Side-chain choices in a nanobody against a PDZ domain-containing protein

The target was a PDZ domain-containing protein from Alveolata, possibly one domain of a larger chain.

Target sequence: MGATGSCCSCEDDALPGSEDGRRPGRETRKRSPNEFTIVIDRRTGEGLGIDASPEKNGTLEIKNITPGGLVDRWNRSQPPDSREHVMPGHRVIEVNGRYSSAVQLIAACRENEELHITVIP

Starting nanobody (VHH): QLQLVESGGGLVQAGGSLRLSCTASGSVYNMGWFRQGPGKEREFVASIFVRAGSTYYVDSVKGRFTISRDNAKNTLYLQMNSLKSEDTAVYYCAAESGYLNFGPNHWGKGTRVTVSS

Structure prediction before any mutation:
Amino acid sequence: MGATGSCCSCEDDALPGSEDGRRPGRETRKRSPNEFTIVIDRRTGEGLGIDASPEKNGTLEIKNITPGGLVDRWNRSQPPDSREHVMPGHRVIEVNGRYSSAVQLIAACRENEELHITVIP
Amino acid sequence: QLQLVESGGGLVQAGGSLRLSCTASGSVYNMGWFRQGPGKEREFVASIFVRAGSTYYVDSVKGRFTISRDNAKNTLYLQMNSLKSEDTAVYYCAAESGYLNFGPNHWGKGTRVTVSS
């Protein structure tokens, strides 16, 4: 008896990943073309040498860079024409995978480990 | 103004032990010990994150030194065991005290440790 609904025997069920898969457990933030990441080894226990201010968008604005601190030394290690100089007014937007929360960024900046600090001008 | 007061340095034979103390007069986020040996740059020794209790050590002291803290007394300790002549240095207490200031920004005057062979 000709039922019309035989279309559903399409070949597709055996295939993996038919879902959208757009529910990842790990969220990533949208990257900006002008951001850069510096690498600072805090495992020496030395200070970053920055003062910051939390922003409403969950970032930290750098207010001051202390001469002789680790960030100042990063800057001095860069070529004069580098785009990776950190300056007052730049914002820290991610540290070691933490982002979008000033509290999390502050906590991460205090860790005595290798810090991957993403800055946006 | 935050004050850091160290004590416990002295002369000790190789293989011996000393305990350094550092009392902070106010709230701190991290505390640690640095040292400066003769003719050397000041170097990191150990630190503790005050609230989490996480500890960190330079490789040359791991297994021999233990950093700890008495939160009620706001006092940092460094237990130094199996001391070696290369541990001879002035030991400085350091603290991170400002919520938005990142890195040690207060220092003690130092306490001398001399390890004799």

All structures and binding effects described here, however believable, were computed and not measured. Residues are numbered sequentially along each chain, without an antibody numbering scheme.

The starting design sat with its CDR3 loop along a groove between a target strand and helix. Binder F102 made backbone hydrogen bonds with target L48, G49 and I50, and its ring lay in a pocket lined by L48, I50, A52, I106, C109 and R110. Binder L100 paired its backbone with target A52, and binder N101 hydrogen-bonded to target D51. Target R110 met the binder's E96 in a salt bridge, its Y29 through packing, and its G98 and Y99 through their backbones. Farther out, binder F44 rested on target T44 and G45, and binder Y56 on target N112.

Each round made one substitution in the template, meaning the best design up to that point.

Round 1. L100→I was computed to be unfavorable. Leucine had rested against target P54 and I106 while its backbone paired with A52, but the isoleucine variant could not be placed reliably. Isoleucine branches right beside the backbone, which may have suited that pairing poorly. The starting design remained the template.

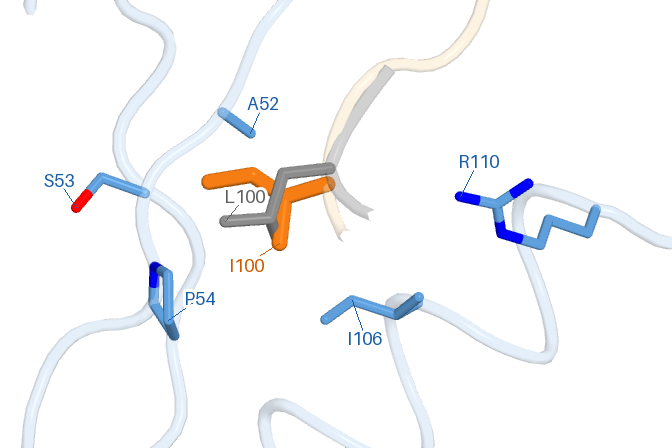
L100→I near target A52, P54 and I106, with the old side chain in gray, the new one in orange and target residues in blue. These views use one predicted model apiece and draw its polar contacts as dashes; the text goes by what most predictions agree on, which may be fewer bonds.

Round 2. N101→K was predicted to bind about as well as the template. The hydrogen bond to target D51 became a salt bridge. Pairing charges also means stripping water from them, which may have offset the added attraction. Asparagine was kept.

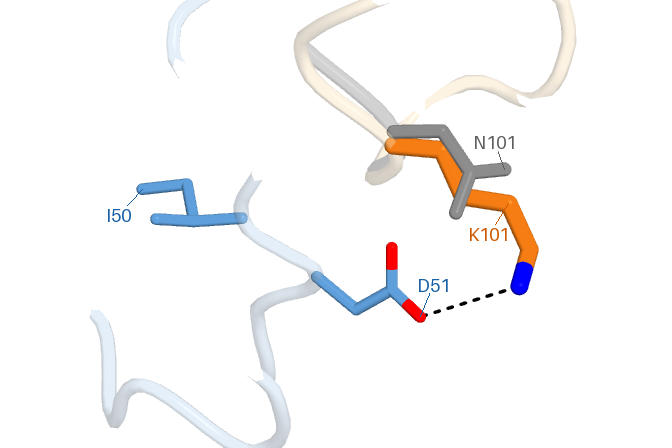
N101→K beside target I50 and D51.

Round 3. N30→F made the nanobody less likely to bind, by the model. Asparagine had only grazed target R42 and R110, and with phenylalanine no dependable complex emerged. A residue that makes little contact may still lack the room to grow.

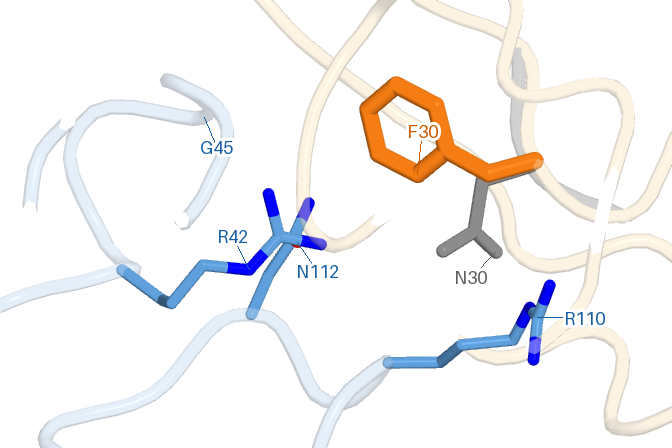
N30→F, laid onto the earlier design's pose, near target R42, R110 and N112.

Round 4. With Y29→D, the design was predicted to bind worse. The tyrosine had lain against target R110, whereas the aspartate variant had no well-defined position on the target. An aromatic ring offers arginine a broad surface, which a short acid apparently could not replace despite its opposite charge.

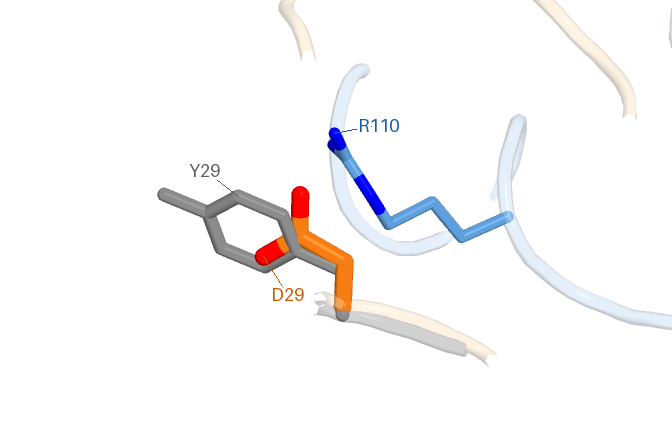
Y29→D, overlaid on the earlier design's pose, beside target R110.

Round 5. L100→H was computed to be unfavorable. The placement of the nanobody became uncertain, leaving no clear counterpart to leucine's contacts with target P54 and I106. Histidine may have been too polar for that hydrophobic patch.

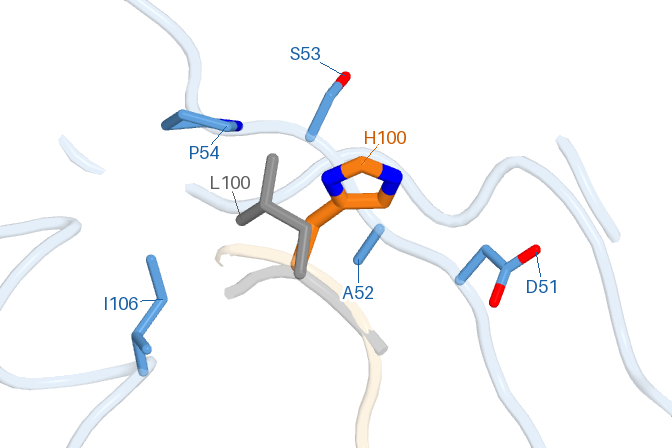
L100→H among target A52, P54 and I106.

Round 6. N30→W was predicted to bind worse. Asparagine's glancing contact with target R42 and R110 again gave way to an unreliable complex. Together with round 3, this suggested that large aromatic groups fitted poorly here.

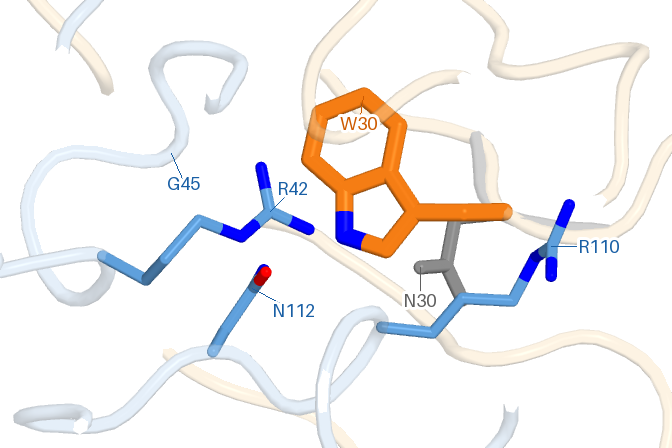
N30→W, placed on the earlier design's pose, with target R42, G45, R110 and N112.

Round 7. After G103→A, binding was less likely, by the model. Glycine had just brushed target G47 and L48, and the alanine variant found no convincing fit. Even a methyl group can crowd a tight turn or restrict the backbone angles that glycine allows, and either effect could have applied.

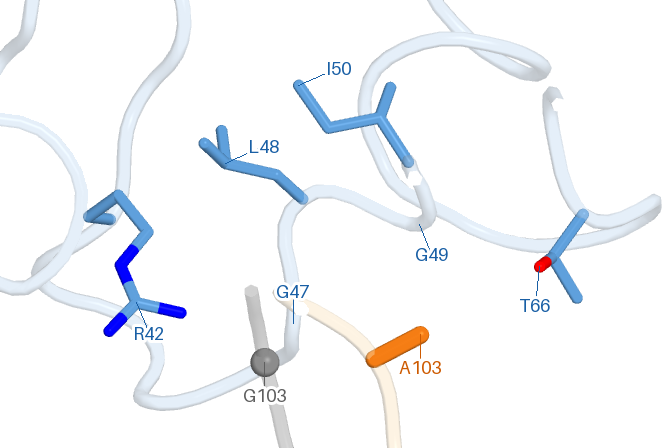
G103→A next to target G47, L48, G49 and I50.

Round 8. The charge reversal E96→R was computed to be unfavorable. It removed the acid that had paired with target R110, and the resulting complex was uncertain. Replacing an attraction with a possible repulsion between two arginines was the simplest explanation.

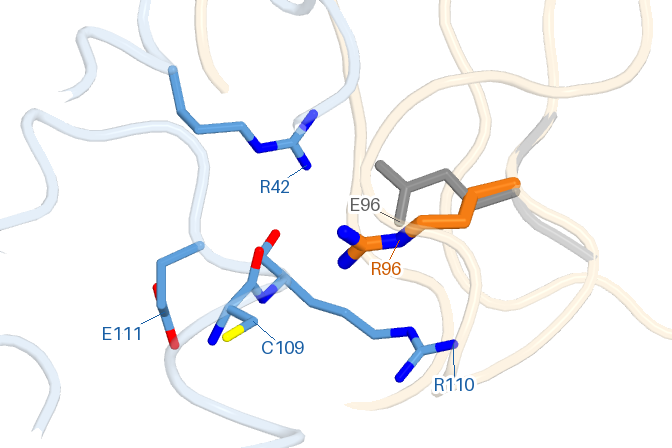
E96→R, laid onto the earlier design's pose, near target R42, R110 and E111.

Round 9. E96→D was predicted to bind worse. Aspartate preserved the charge, yet gave no trustworthy structure in which to look for the salt bridge to target R110. Being one methylene shorter, it may have lacked the reach, so glutamate stayed.

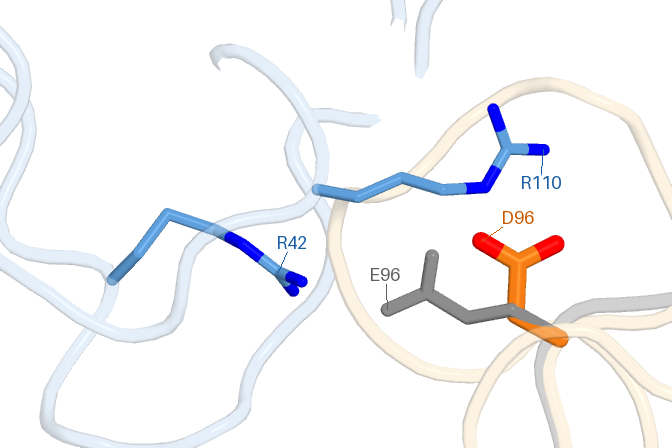
E96→D, overlaid on the earlier design's pose, with target R42 and R110.

Round 10. By the model, F102→N left the design less likely to bind. Phenylalanine had filled the pocket around target L48, I50 and I106, and without it the nanobody did not settle into a clear position. A small polar amide was probably a poor occupant for this largely hydrophobic space.

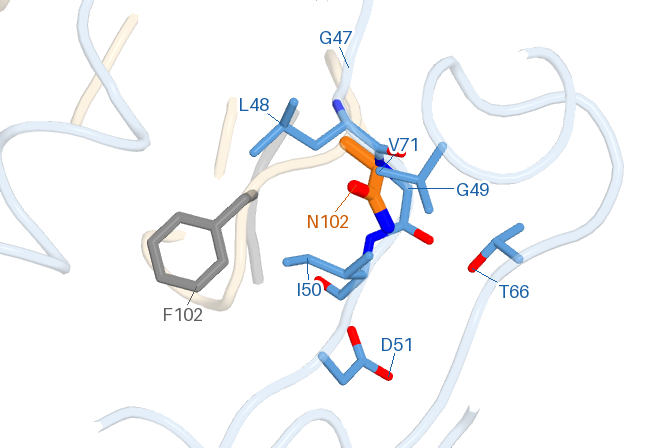
F102→N, placed on the earlier design's pose, near target L48, G49 and I50.

Round 11. G103→L was computed to be unfavorable. As with alanine, glycine's slight contact with target G47 and L48 was exchanged for an ill-defined complex. The agreement between a small and a large side chain suggested little tolerance for substitution here.

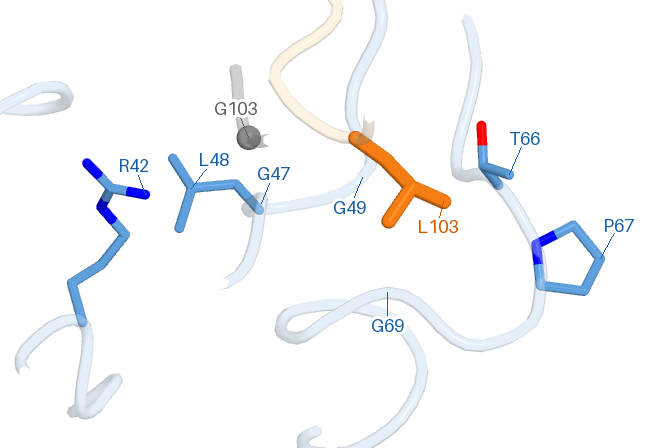
G103→L among target G47, L48, G49 and T66.

Round 12. The Y29→E variant was predicted to bind worse. It gave up the ring that had leaned on target R110 and could not be positioned with confidence. Since a longer acid also fell short, the missing ring seemed a likelier cause than reach. The template was still the starting design.

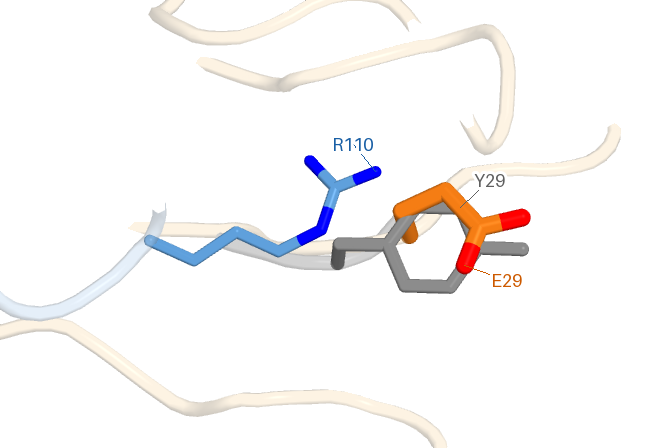
Y29→E beside target R110.

Round 13. L100→Y was computed to be favorable and became the template. Tyrosine retained both the backbone hydrogen bond with target A52 and the packing against P54 and I106, so new partners did not explain the gain. Its broad ring may have covered the patch better than leucine, without isoleucine's early branch or histidine's more polar ring.

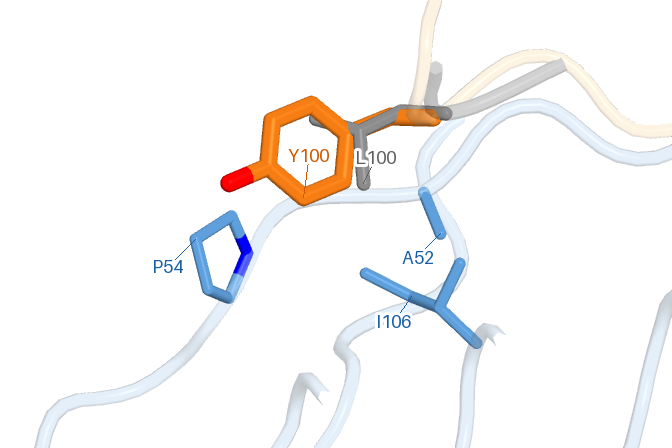
L100→Y with target A52, P54 and I106.

Round 14. With F102→L, the design was predicted to bind far better. Leucine kept the backbone hydrogen bonds to target L48, G49 and I50 and touched the same pocket residues as phenylalanine had in the template. Elsewhere, binder Y100 gained contact with target L60, while binder Y29 lost its packing against target R110. A smaller but still hydrophobic side chain may have let the loop sit more snugly. The template now carried L100→Y + F102→L.

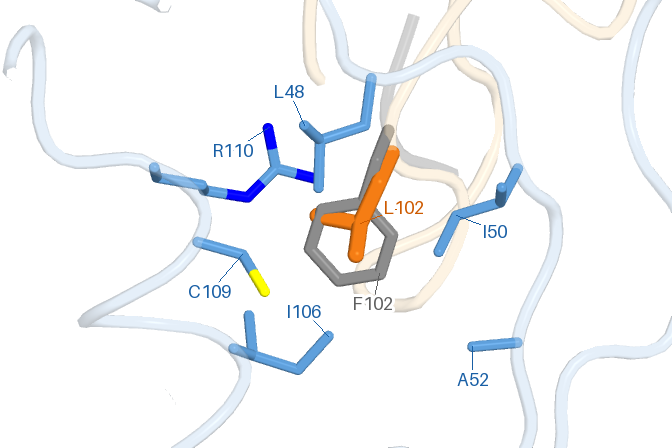
F102→L among target L48, I50, I106, C109 and R110.

Round 15. F49→Y made binding more likely, by the model. Phenylalanine had scarcely reached target R42 and R110, whereas tyrosine hydrogen-bonded to R42 and to the backbone of R110. The added hydroxyl probably turned a ring that was already nearby into a useful polar contact. This substitution joined the other two in the template.

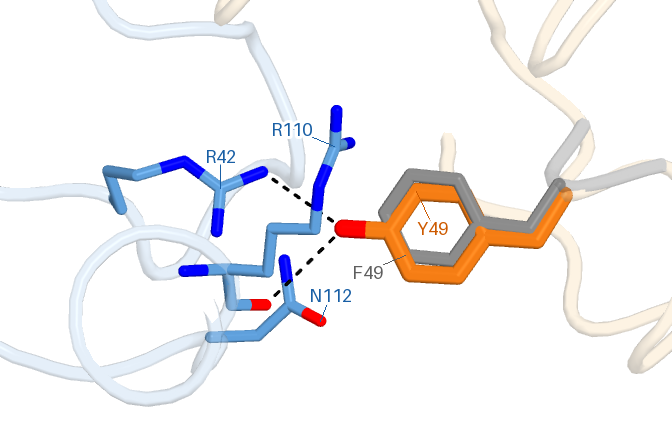
F49→Y near target R42, R110 and N112.

Round 16. G103→S was computed to be strongly unfavorable. Glycine had only skimmed target G47, G49 and I50, while serine pressed against G49 and I50, paired its backbone with I50 and hydrogen-bonded to T66. These added contacts did not explain the loss. Strain in a loop that needed glycine would fit the results for alanine, leucine and serine alike.

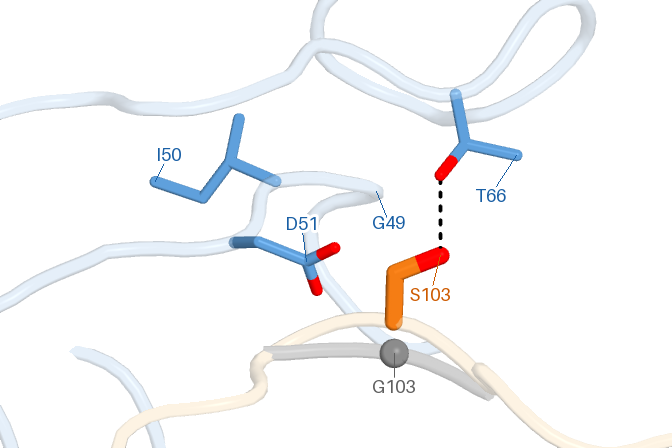
G103→S, with the old binder laid onto the new pose, near target G49, I50 and T66.

Round 17. N101→S was predicted to bind worse. Like asparagine in this template, serine hydrogen-bonded to target D51 and, through its backbone, to target R110, so the contacts left the difference unexplained. Serine may have been too short to meet D51 as comfortably as asparagine or lysine.

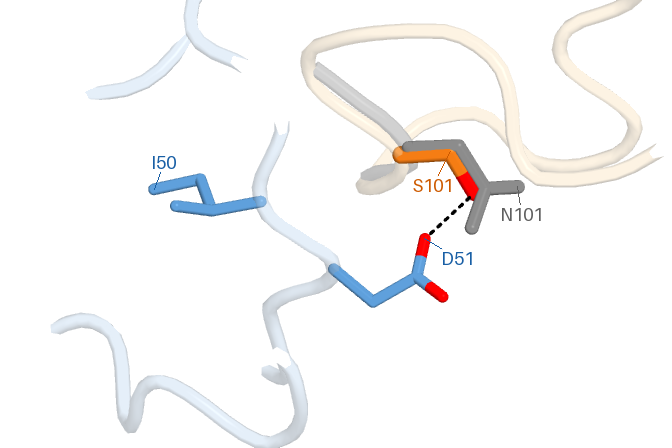
N101→S beside target I50 and D51.

Round 18. L102→I left the nanobody much less likely to bind, by the model. The backbone hydrogen bonds and most pocket contacts survived, but packing against target R110 disappeared. Because the two side chains are isomers, the result pointed to shape, with branching beside the backbone probably fitting the pocket poorly. Leucine was retained.

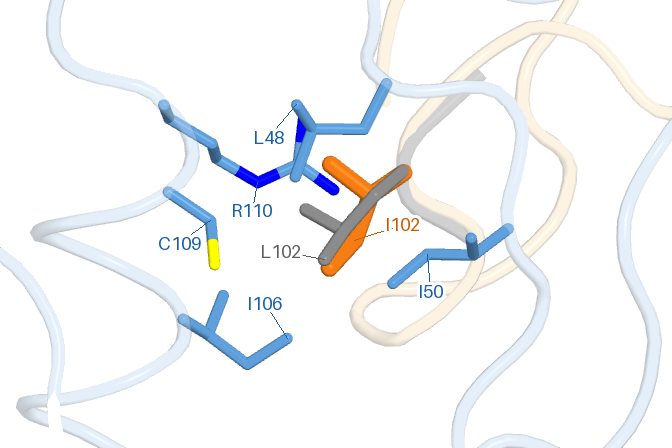
L102→I among target L48, I50, I106, C109 and R110.

Round 19. Y49→R was computed to be roughly neutral. Tyrosine's hydrogen bonds to target R42 and the R110 backbone were lost, and arginine brought a positive charge close to R110. The contacts did not explain why this carried no clear penalty. The template kept tyrosine.

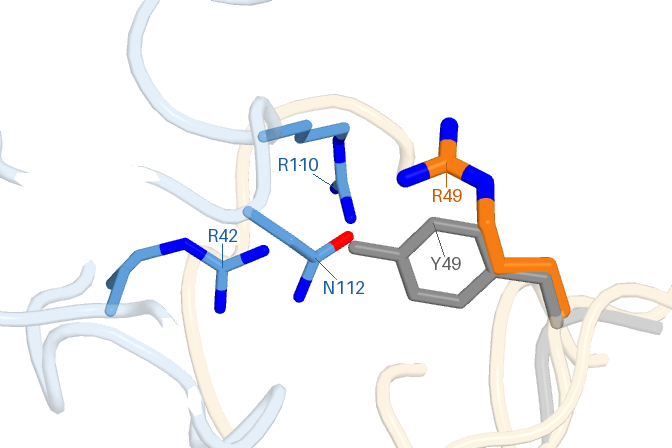
Y49→R near target R42, R110 and N112.

The best design overall came from round 15 and carried F49→Y + L100→Y + F102→L.

Final sequence: QLQLVESGGGLVQAGGSLRLSCTASGSVYNMGWFRQGPGKEREFVASIYVRAGSTYYVDSVKGRFTISRDNAKNTLYLQMNSLKSEDTAVYYCAAESGYYNLGPNHWGKGTRVTVSS

It was predicted to bind far better than the starting design, with a confidently modelled interface. In that complex, binder Y29 again lay against target R110, and binder E41 formed a salt bridge with target R76. Binder F44 covered target T44, G45 and E46, while binder Y56 touched target G45 and hydrogen-bonded to N112.

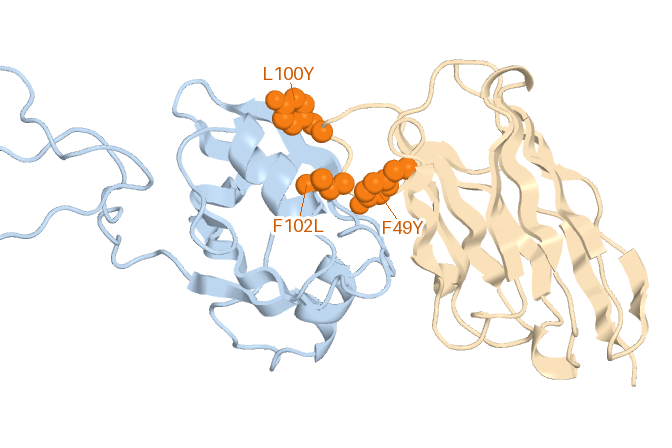
The whole final complex, with the target in pale blue, the binder in pale orange and the side chains that differ from the start as orange spheres.

The predictions favored a binder whose CDR3 backbone paired with the target between L48 and A52, with side chains shaped to the adjoining surface. At binder position 102, they preferred leucine by a wide margin over phenylalanine or isoleucine, and disfavored polar asparagine. At 100, they favored tyrosine across target P54, L60 and I106, with isoleucine and histidine both behind leucine. Position 101 suited a partner for target D51, either asparagine or, in the starting design, lysine, more than the shorter serine.

Around target R110, the predictions favored binder E96 for charge and reach, and an aromatic Y29 over either acid. Binder position 49 did better with hydrogen-bonding tyrosine than with phenylalanine, although arginine served about as well as tyrosine. They argued against shortening or reversing the charge at 96, placing bulky rings at 30, and replacing glycine at 103, even when the replacement made more contacts.